Biochemist: What is the target?

Structural biologist: A DUF4258 domain-containing protein from Proteiniphilum, possibly just one domain of it. The site is an acid-rich strand and loop beside a hydrophobic patch.

Biochemist: The target sequence is MEINNLKVSNHLSERMKERNLKTKWILETVQHPDEQIDIAEDETHFYKIIAEYQDKWLKVVVNKMNNIIITAYFDRNKKGK

The starting antibody Fv is VH: QVQLVQSGAEVKKPGSSVKVSCKASGGNFSRSMISWVRQAPGQGLEWMGWIRFYDGKTNYAQKFQGRVIITADESSNTAYMELNSLKSEDTAVYYCAKLDPGRIITRPPGKATGGIIWGQGTMVTVSS VL: DIVLTQTPLSLPVSLGDQASISCRSSQSISPQIIFNFLHWYLQKPGQSPKLLIYKISYRQSGVPDRFSGSGSGTDFTLKISRVEAEDLGVYFCSQENNQNIYTFGAGTKLELK

In silico complex, binder last:
């Protein structure tokens, strides 16, 4: 499975089902983030407010060198709107 | 706040080697990749390669493959670039560069903190 | 390998002029390739390059708002709305790929007429 040419691990795929994470939310977060943080040269965190999900912050963690989405979840600790 | 501090200028003869250091001040290299870029007098910038600090993996530009050795010393928070078999055309200012972790807020008025930071440069002159 | 072509190579201006510098890449830099980003640097005489614009359009902290970056695909532009004396120097575009390999344009010298 791929989202925006990024690989989705079996682990993340199972977490998406458990958390009801929609593929469209992850796609929009990577393509059109509201904020992003370059943690390291190989790791970027993408953030977007998902209006469809009570305006909560979706966080998507990507390894750009391996082209893989490491994880995604609604980050209850994210500050600012 | 992270600054990259490089070793001093060097004058070298053709056929010799040079080793330039790059030390992080106000932070460390533990999760960093360090790039080396050079600039010959009056010319543009040329990427030479990088090192991933924590495991020592390197990637060299094809032009420098076989002549450049990039190393890291985690204990001293310092990266090194060694260029061998020097020629007059290797006369240049040599820079290290790295990502300073930062945030991009894409909502208008959009801004960035962090980004790519550069050392002060090290002039290497190769002359007979 | 990506080639970045800057135009013009020299841009003579008067203080207060608007300046516009073009960078064209040999390969597309698009949102679907989210890690192939184009940056702009200013290098003043005797100094290292300083990052002005990160990832096409995001001004670095401390960069005046008279600087703006734009573009998509293969065509990118840096604009200075009113040139000041401290803006003189050489402007470079650069491309960063997902393996942290950097390619640089040849530079555009912004200089007084």
């Amino acid at each position: 499975m791929e989202i925006n040419n990024l690989k989705v691990s079996n682990h993340l795929s199972e977490r998406m089902k458990e958390r009801n994470l929609k593929t469209k939310w992850i796609l929009e977060t990577v393509q059109h983030p509201d904020e992003q943080i370059d943690i390291a040269e190989d790791e970027t965190h993408f953030y977007k407010i998902i209006a469809e999900y009570q305006d909560k912050w979706l966080k998507v963690v990507v390894n750009k060198m391996n082209n893989i989405i490491i994880t995604a979840y609604f980050d209850r600790n994210k500050k600012g709107k | 706040q992270v600054q990259l501090v490089q070793s001093g200028a060097e004058v070298k003869k053709p056929g010799s080697s040079v080793k330039v250091s790059c030390k992080a001040s106000g932070g460390n290299f533990s999760r960093s990749m360090i790039s080396w870029v050079r600039q010959a007098p009056g010319q543009g910038l040329e990427w030479m390669g990088w090192i991933r600090f924590y495991d020592g993996k390197t990637n060299y530009a094809q032009k420098f493959q076989g002549r450049v050795i990039i190393t890291a010393d985690e204990s001293s928070n310092t990266a090194y670039m060694e260029l061998n078999s020097l020629k007059s055309e290797d006369t240049a200012v040599y820079y290290c560069a790295k990502l300073d972790p930062g945030r991009i807020i894409t909502r208008p008025p959009g801004k960035a903190t962090g980004g790519i930071i550069w050392g002060q440069g090290t002039m290497v002159t190769v002359s007979s | 390998d990506i080639v970045l072509t800057q135009t013009p190579l020299s841009l003579p201006v008067s203080l207060g002029d608007q300046a516009s510098i073009s960078c064209r890449s040999s390969q597309s830099i698009s949102p679907q390739i989210i890690f192939n980003f184009l940056h702009w640097y200013l290098q003043k005489p005797g100094q290292s390059p300083k990052l002005l614009i990160y990832k096409i359009s995001y001004r670095q902290s401390g960069v005046p708002d008279r600087f703006s970056g734009s573009g998509s695909g293969t065509d990118f532009t840096l604009k200075i709305s009113r040139v000041e004396a401290e803006d003189l120097g050489v402007y470079f575009c650069s491309q960063e790929n997902n393996q942290n390999i950097y390619t640089f344009g040849a530079g555009t010298k912004l200089e007084l007429k």

Structural biologist: Numbering is sequential along each chain, and residues not marked heavy or light are the target's. Every structure and binding outcome here is computed, not measured. Each variant is built on and compared with the working design, the best so far.

Biochemist: What about heavy serine 32 to leucine, heavy arginine 103 to tyrosine and light asparagine 97 to glutamate?

Structural biologist: That scores far below the start, with no reliable pose. Heavy Arg103 originally forms a salt bridge with Glu35, which tyrosine cannot, though any of the changes could be responsible.

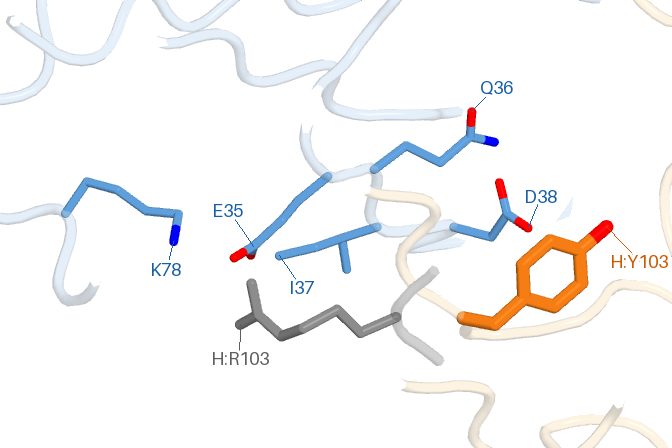
Heavy arginine 103 to tyrosine, overlaid on the earlier pose, with the old side chain gray, the new orange, and target residues including Glu35 and Ile37 blue. Dashes in these pictures mark polar contacts in a single prediction; some don't hold up in repeat predictions, and the text doesn't count them.

Biochemist: Heavy arginine 31 to aspartate, serine 32 to alanine, tryptophan 50 to arginine and leucine 99 to phenylalanine?

Structural biologist: Predicted binding is much weaker, and the placement is uncertain. Heavy Arg31 pairs with Asp42 and Glu43, which might repel an aspartate. Heavy Trp50 and Leu99 also supply packing, so the cause is unclear.

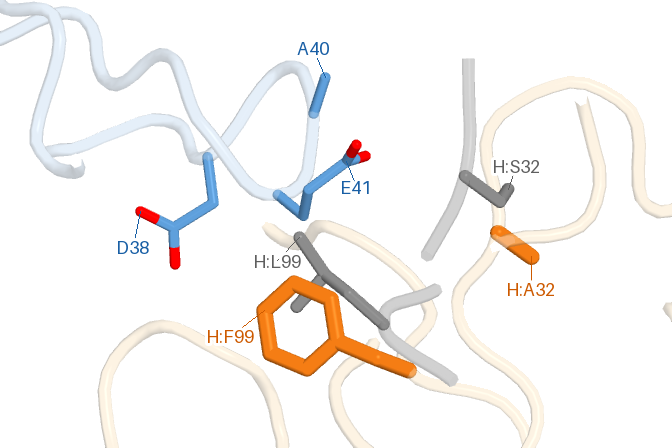
Heavy leucine 99 to phenylalanine and serine 32 to alanine, with target Asp38, Ala40 and Glu41.

Biochemist: Light isoleucine 34 to proline?

Structural biologist: It scores above the start and becomes the working design. Isoleucine rests on Val30 and Phe46, proline on Leu6. That swap hardly explains the gain; perhaps proline stiffens the loop favorably.

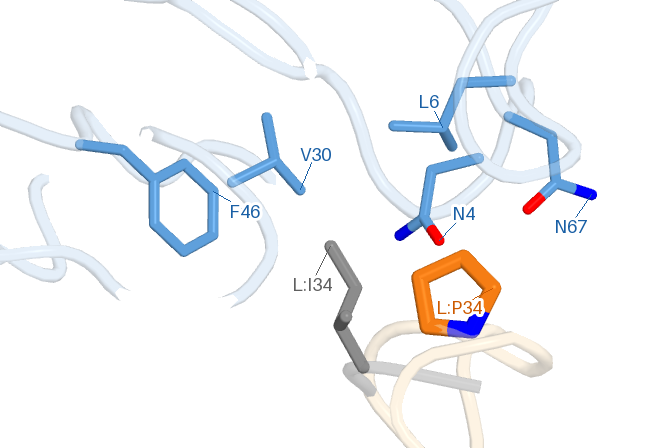
Light isoleucine 34 to proline, with target Leu6, Val30 and Phe46.

Biochemist: Heavy serine 32 to asparagine, lysine 98 to arginine and arginine 107 to glutamine, with light proline 34 to leucine?

Structural biologist: The variant scores far lower and has no dependable pose. It removes both the proline and the positive charge pairing heavy Arg107 with Glu35; either might matter.

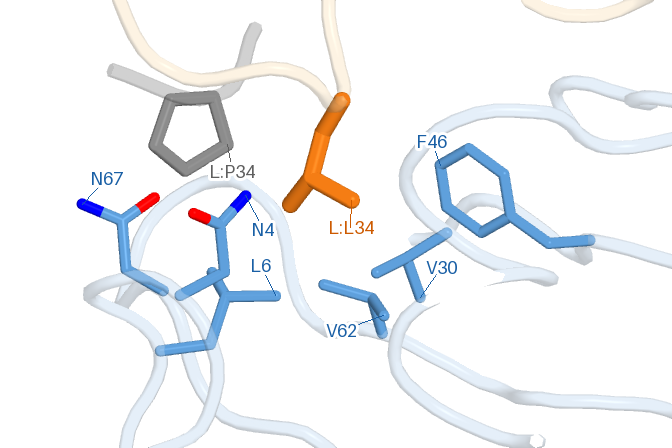
Light proline 34 to leucine, with target Leu6, Val30 and Phe46.

Biochemist: Heavy arginine 52 to asparagine?

Structural biologist: It is predicted to bind much more weakly, without a settled pose. The arginine only grazes Asp42 and Met65, so contacts explain little. Its charge may attract the acidic loop from a distance.

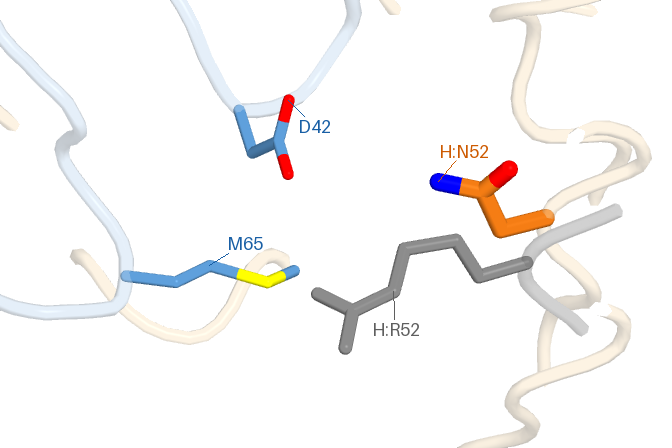
Heavy arginine 52 to asparagine, overlaid on the earlier pose, with target Asp42 and Met65.

Biochemist: Heavy methionine 33 to isoleucine and aspartate 100 to glutamate, with light glutamine 32 to leucine?

Structural biologist: This scores above the working design, and all three carry forward. Heavy Ile33 preserves the contacts with Glu41 and Met65, while heavy 100 stays out of contact. Light 32 trades a hydrogen bond to Asn5 for packing on Gln31, and light Ile33 settles against Asn5 and Leu6. Added packing may outweigh the lost salt bridge between light Glu96 and Lys64.

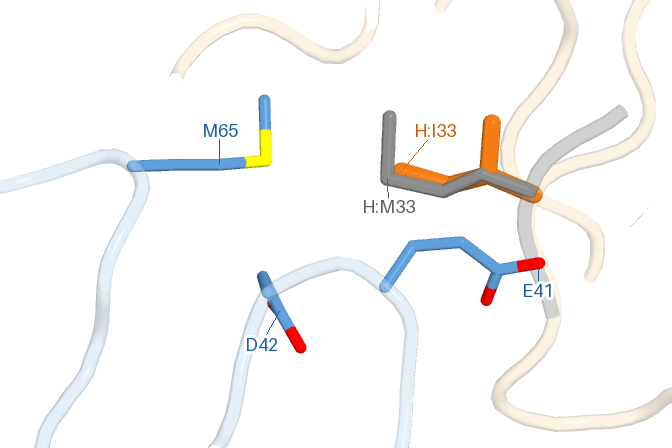
Heavy methionine 33 to isoleucine, with target Glu41 and Met65.

Biochemist: Heavy isoleucine 33 to valine, proline 101 to glutamate and arginine 107 to lysine, with light phenylalanine 37 to leucine?

Structural biologist: Together they score far lower. Heavy Lys107 gains a salt bridge with Asp34, but packing fades between heavy 33 and Met65, heavy 101 and Ile39, and light 37 and Lys64. Those losses may add up.

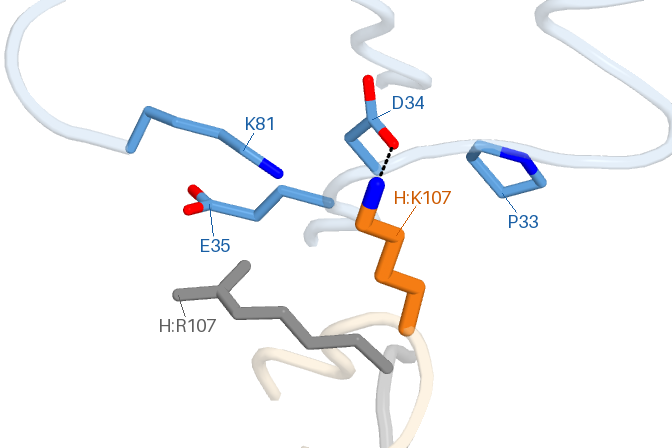
Heavy arginine 107 to lysine, with target Asp34 and Lys81.

Biochemist: Heavy serine 32 to leucine and threonine 106 to arginine, with light isoleucine 33 to asparagine and phenylalanine 35 to serine?

Structural biologist: Modelled binding is far weaker. Heavy 106 keeps its backbone bond to Asp34, but light 33 loses its contacts. Serine cannot replace light Phe35's coverage of Leu6, Val30, Phe46 and Val62, a plausible cause.

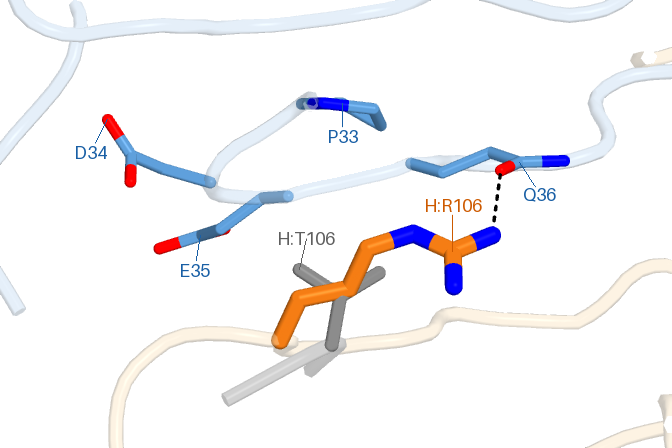
Heavy threonine 106 to arginine, with target Pro33, Asp34 and Gln36.

Biochemist: Heavy arginine 107 to tyrosine?

Structural biologist: That falls far below the working design. Arginine bonds to Lys81's backbone; tyrosine instead engages Pro33, Asp34 and Gln36, while heavy Pro101 leaves Ile39. The loop apparently rearranges, and the new contacts don't compensate.

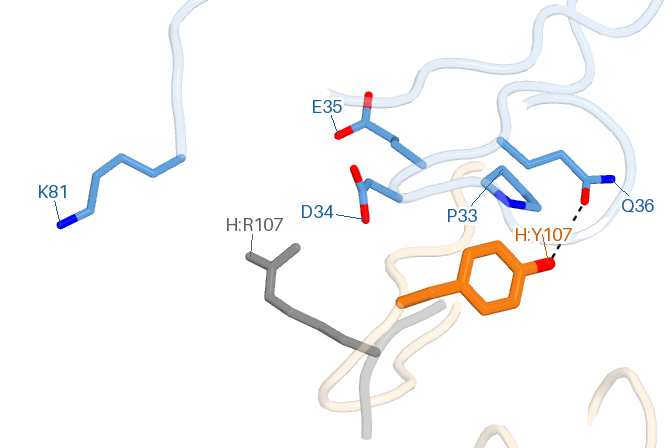
Heavy arginine 107 to tyrosine, with target Asp34, Gln36 and Lys81.

Biochemist: Heavy tryptophan 50 to glycine?

Structural biologist: It is predicted to bind more weakly. The ring's contact with Met65 disappears, and heavy Leu99 leaves Asp38 and Ala40, suggesting that tryptophan also supports neighboring packing.

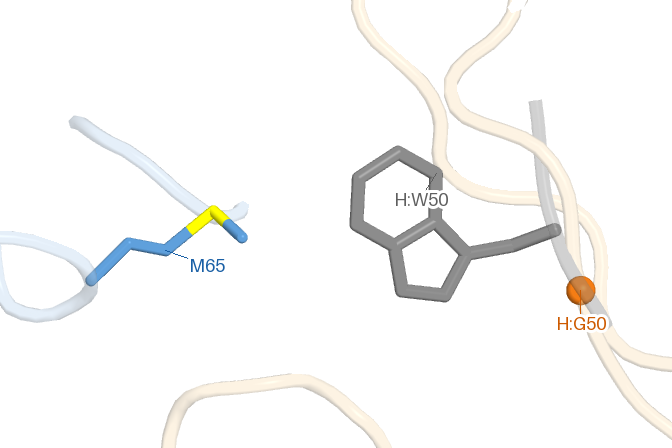
Heavy tryptophan 50 to glycine, with target Met65.

Biochemist: Heavy tyrosine 54 to arginine and proline 108 to arginine, with light phenylalanine 37 to valine and glutamine 99 to leucine?

Structural biologist: This scores higher and becomes the working design. The pose shifts: heavy Arg108, where proline made no contact, pairs with Glu35 despite nearby Lys78. Heavy Arg103 moves from Glu35 to Asp38, and heavy Lys98 pairs with Glu41. Light 99 exchanges a bond to Met65's backbone for hydrophobic packing there, light 37 leaves Lys64, and heavy 54 remains out of contact. Better charge matching may help, but no change is isolated.

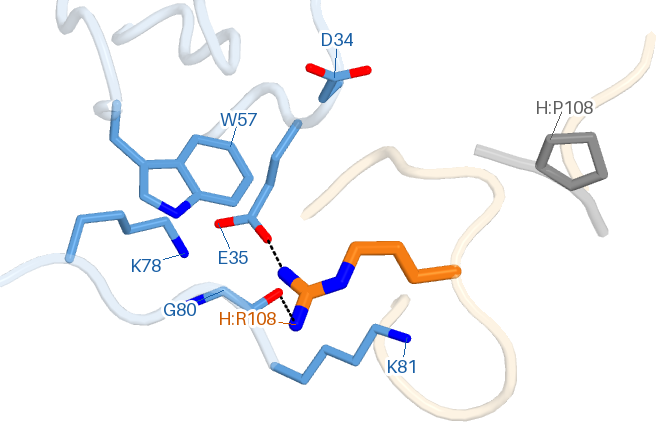
Heavy proline 108 to arginine, with the old binder overlaid on the new pose, near target Glu35 and Lys78.

Biochemist: Heavy glycine 102 to alanine?

Structural biologist: It scores below the working design. The backbone bond to Asp38 survives, but heavy Arg103 returns from Asp38 to Glu35. Even a methyl group may hinder the loop's preferred shape.

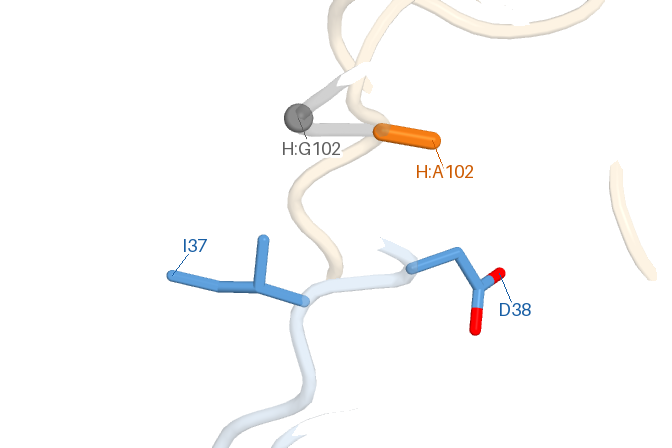
Heavy glycine 102 to alanine, with target Ile37 and Asp38.

Biochemist: Heavy serine 32 to histidine and isoleucine 104 to tryptophan, with light proline 34 and leucine 99 both to serine?

Structural biologist: Predicted binding is much weaker. Heavy His32 bonds to Glu41, and heavy 104 moves from Glu35 and Ile37 to Gln36 and Asp38. The serines surrender packing on Val30 and Phe46, which the proline covers in this pose, and on Met65. New hydrogen bonds seem insufficient compensation.

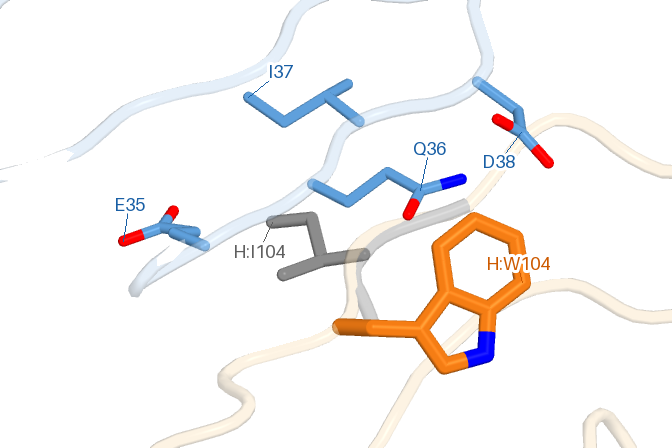
Heavy isoleucine 104 to tryptophan, with target Glu35 through Asp38.

Biochemist: Heavy tryptophan 50 to methionine and arginine 103 to valine, with light leucine 32 and asparagine 98 both to glutamine?

Structural biologist: The variant scores far lower. Light Gln32 packs on Gln31, but heavy 50 loses Met65, heavy 103 leaves Asp38 for Ile37, and light 98 loses its bond to Lys64's backbone. Several anchors go at once.

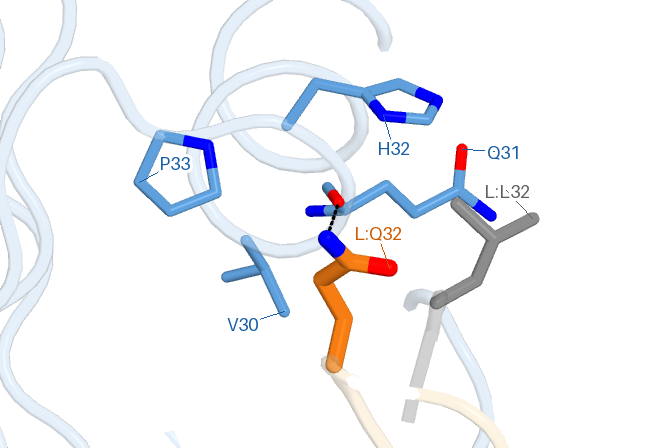
Light leucine 32 to glutamine, with the old binder overlaid on the new pose, near target Gln31 and His32.

Biochemist: Heavy serine 32 to arginine, isoleucine 33 to valine and proline 101 to threonine, with light asparagine 100 to histidine?

Structural biologist: It is expected to bind more weakly. Heavy 32 and 101 stay peripheral, and the shorter heavy Val33 again misses Met65. Light His100 reaches Met65 but drops asparagine's bond to Lys64. Either loss could contribute.

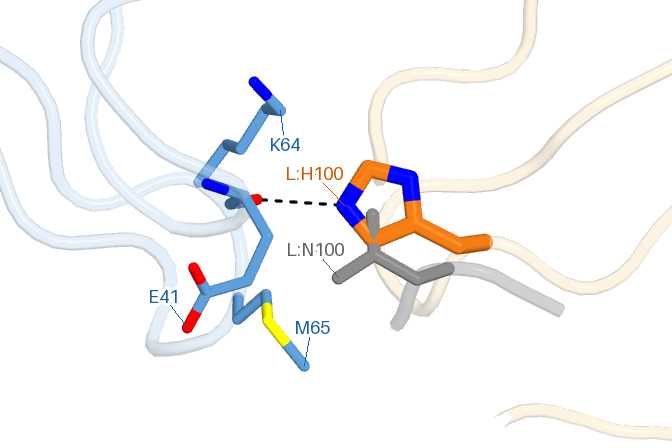
Light asparagine 100 to histidine, with target Glu41, Lys64 and Met65.

Biochemist: Heavy arginine 103 to tryptophan?

Structural biologist: That scores far below the working design. Packing and backbone bonding to Asp38 persist, but the salt bridge goes, as does heavy Lys98's with Glu41.

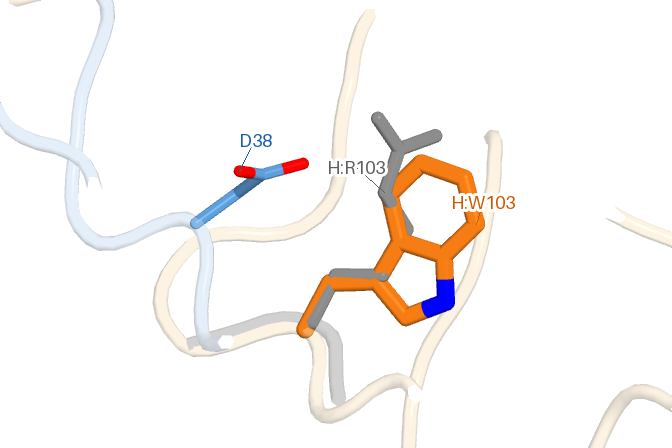
Heavy arginine 103 to tryptophan, with target Asp38.

Biochemist: And heavy arginine 103 to phenylalanine?

Structural biologist: It too is predicted to bind much more weakly. The smaller ring likewise keeps everything at Asp38 except the salt bridge, suggesting that charge is what is missing.

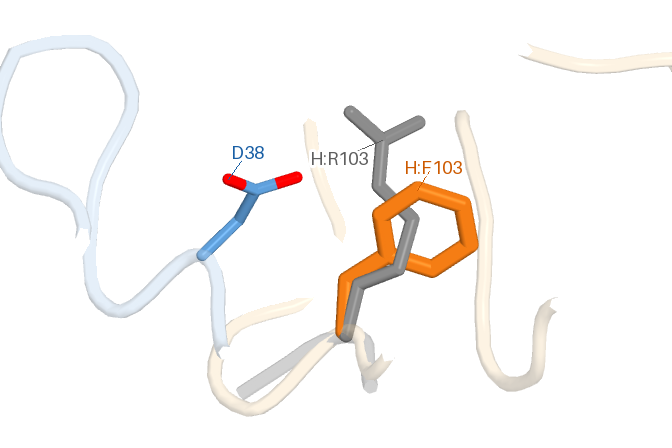
Heavy arginine 103 to phenylalanine, with target Asp38.

Biochemist: Heavy isoleucine 33 to methionine and leucine 99 to arginine, with light leucine 99 to glutamine?

Structural biologist: This scores far lower. Both reversions still contact Met65, but heavy 99 gives up Asp38, Ala40 and Glu41 and puts positive charge near Lys64. Lost packing and repulsion are plausible causes.

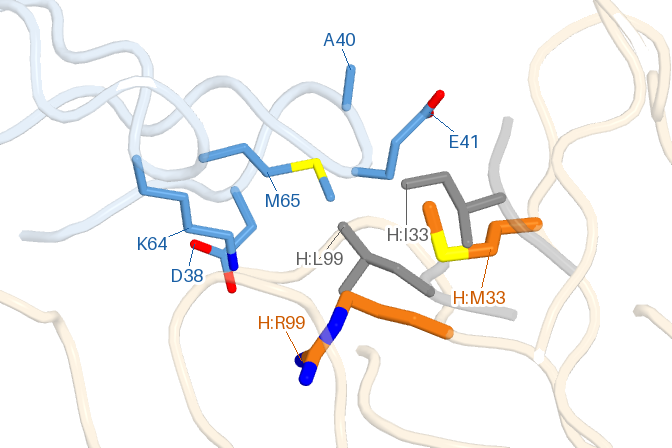
Heavy leucine 99 to arginine and isoleucine 33 to methionine, with target Asp38, Glu41, Lys64 and Met65.

Biochemist: Which design comes out best?

Structural biologist: The one carrying heavy Ile33, Arg54, Glu100 and Arg108 with light Leu32, Pro34, Val37 and Leu99. It scores far above the start, with a confidently predicted interface.

Its sequence is VH: QVQLVQSGAEVKKPGSSVKVSCKASGGNFSRSIISWVRQAPGQGLEWMGWIRFRDGKTNYAQKFQGRVIITADESSNTAYMELNSLKSEDTAVYYCAKLEPGRIITRRPGKATGGIIWGQGTMVTVSS VL: DIVLTQTPLSLPVSLGDQASISCRSSQSISPLIPFNVLHWYLQKPGQSPKLLIYKISYRQSGVPDRFSGSGSGTDFTLKISRVEAEDLGVYFCSQENNLNIYTFGAGTKLELK

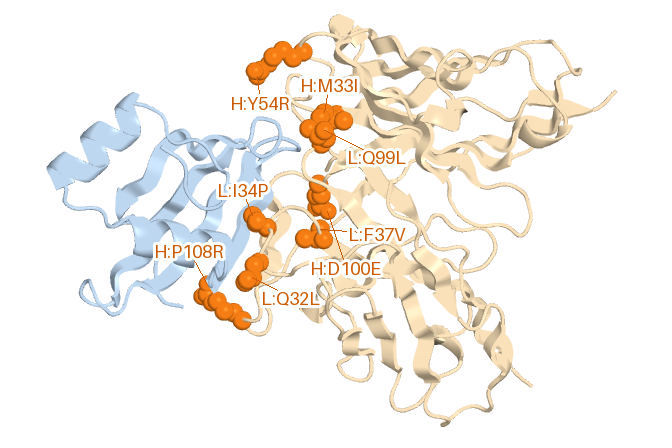
The final complex, with the target pale blue, the binder pale orange, and side chains differing from the start as orange spheres.

Biochemist: So what does this target want?

Structural biologist: The predictions favor positive side chains facing its acids: heavy Arg103 at Asp38, Arg108 at Glu35, Lys98 at Glu41, and Arg31 at Asp42 and Glu43. Heavy CDR3 bonds along the strand's backbone, with glycine preferred at 102 and Leu99 packing on Ala40.

They also favor hydrophobic cover: light Pro34 and Phe35 over Val30, Phe46 and Val62, and heavy Ile33, heavy Trp50 and light Leu99 around Met65. Lys64 takes acidic or polar partners, light Glu96, Asn98 and Asn100.

Single changes argue against aromatics at heavy 103, tyrosine at heavy 107, and removing heavy Arg52 or Trp50. Combined changes suggest, less firmly, avoiding serine on the hydrophobic patches and positive charge at heavy 99, near Lys64.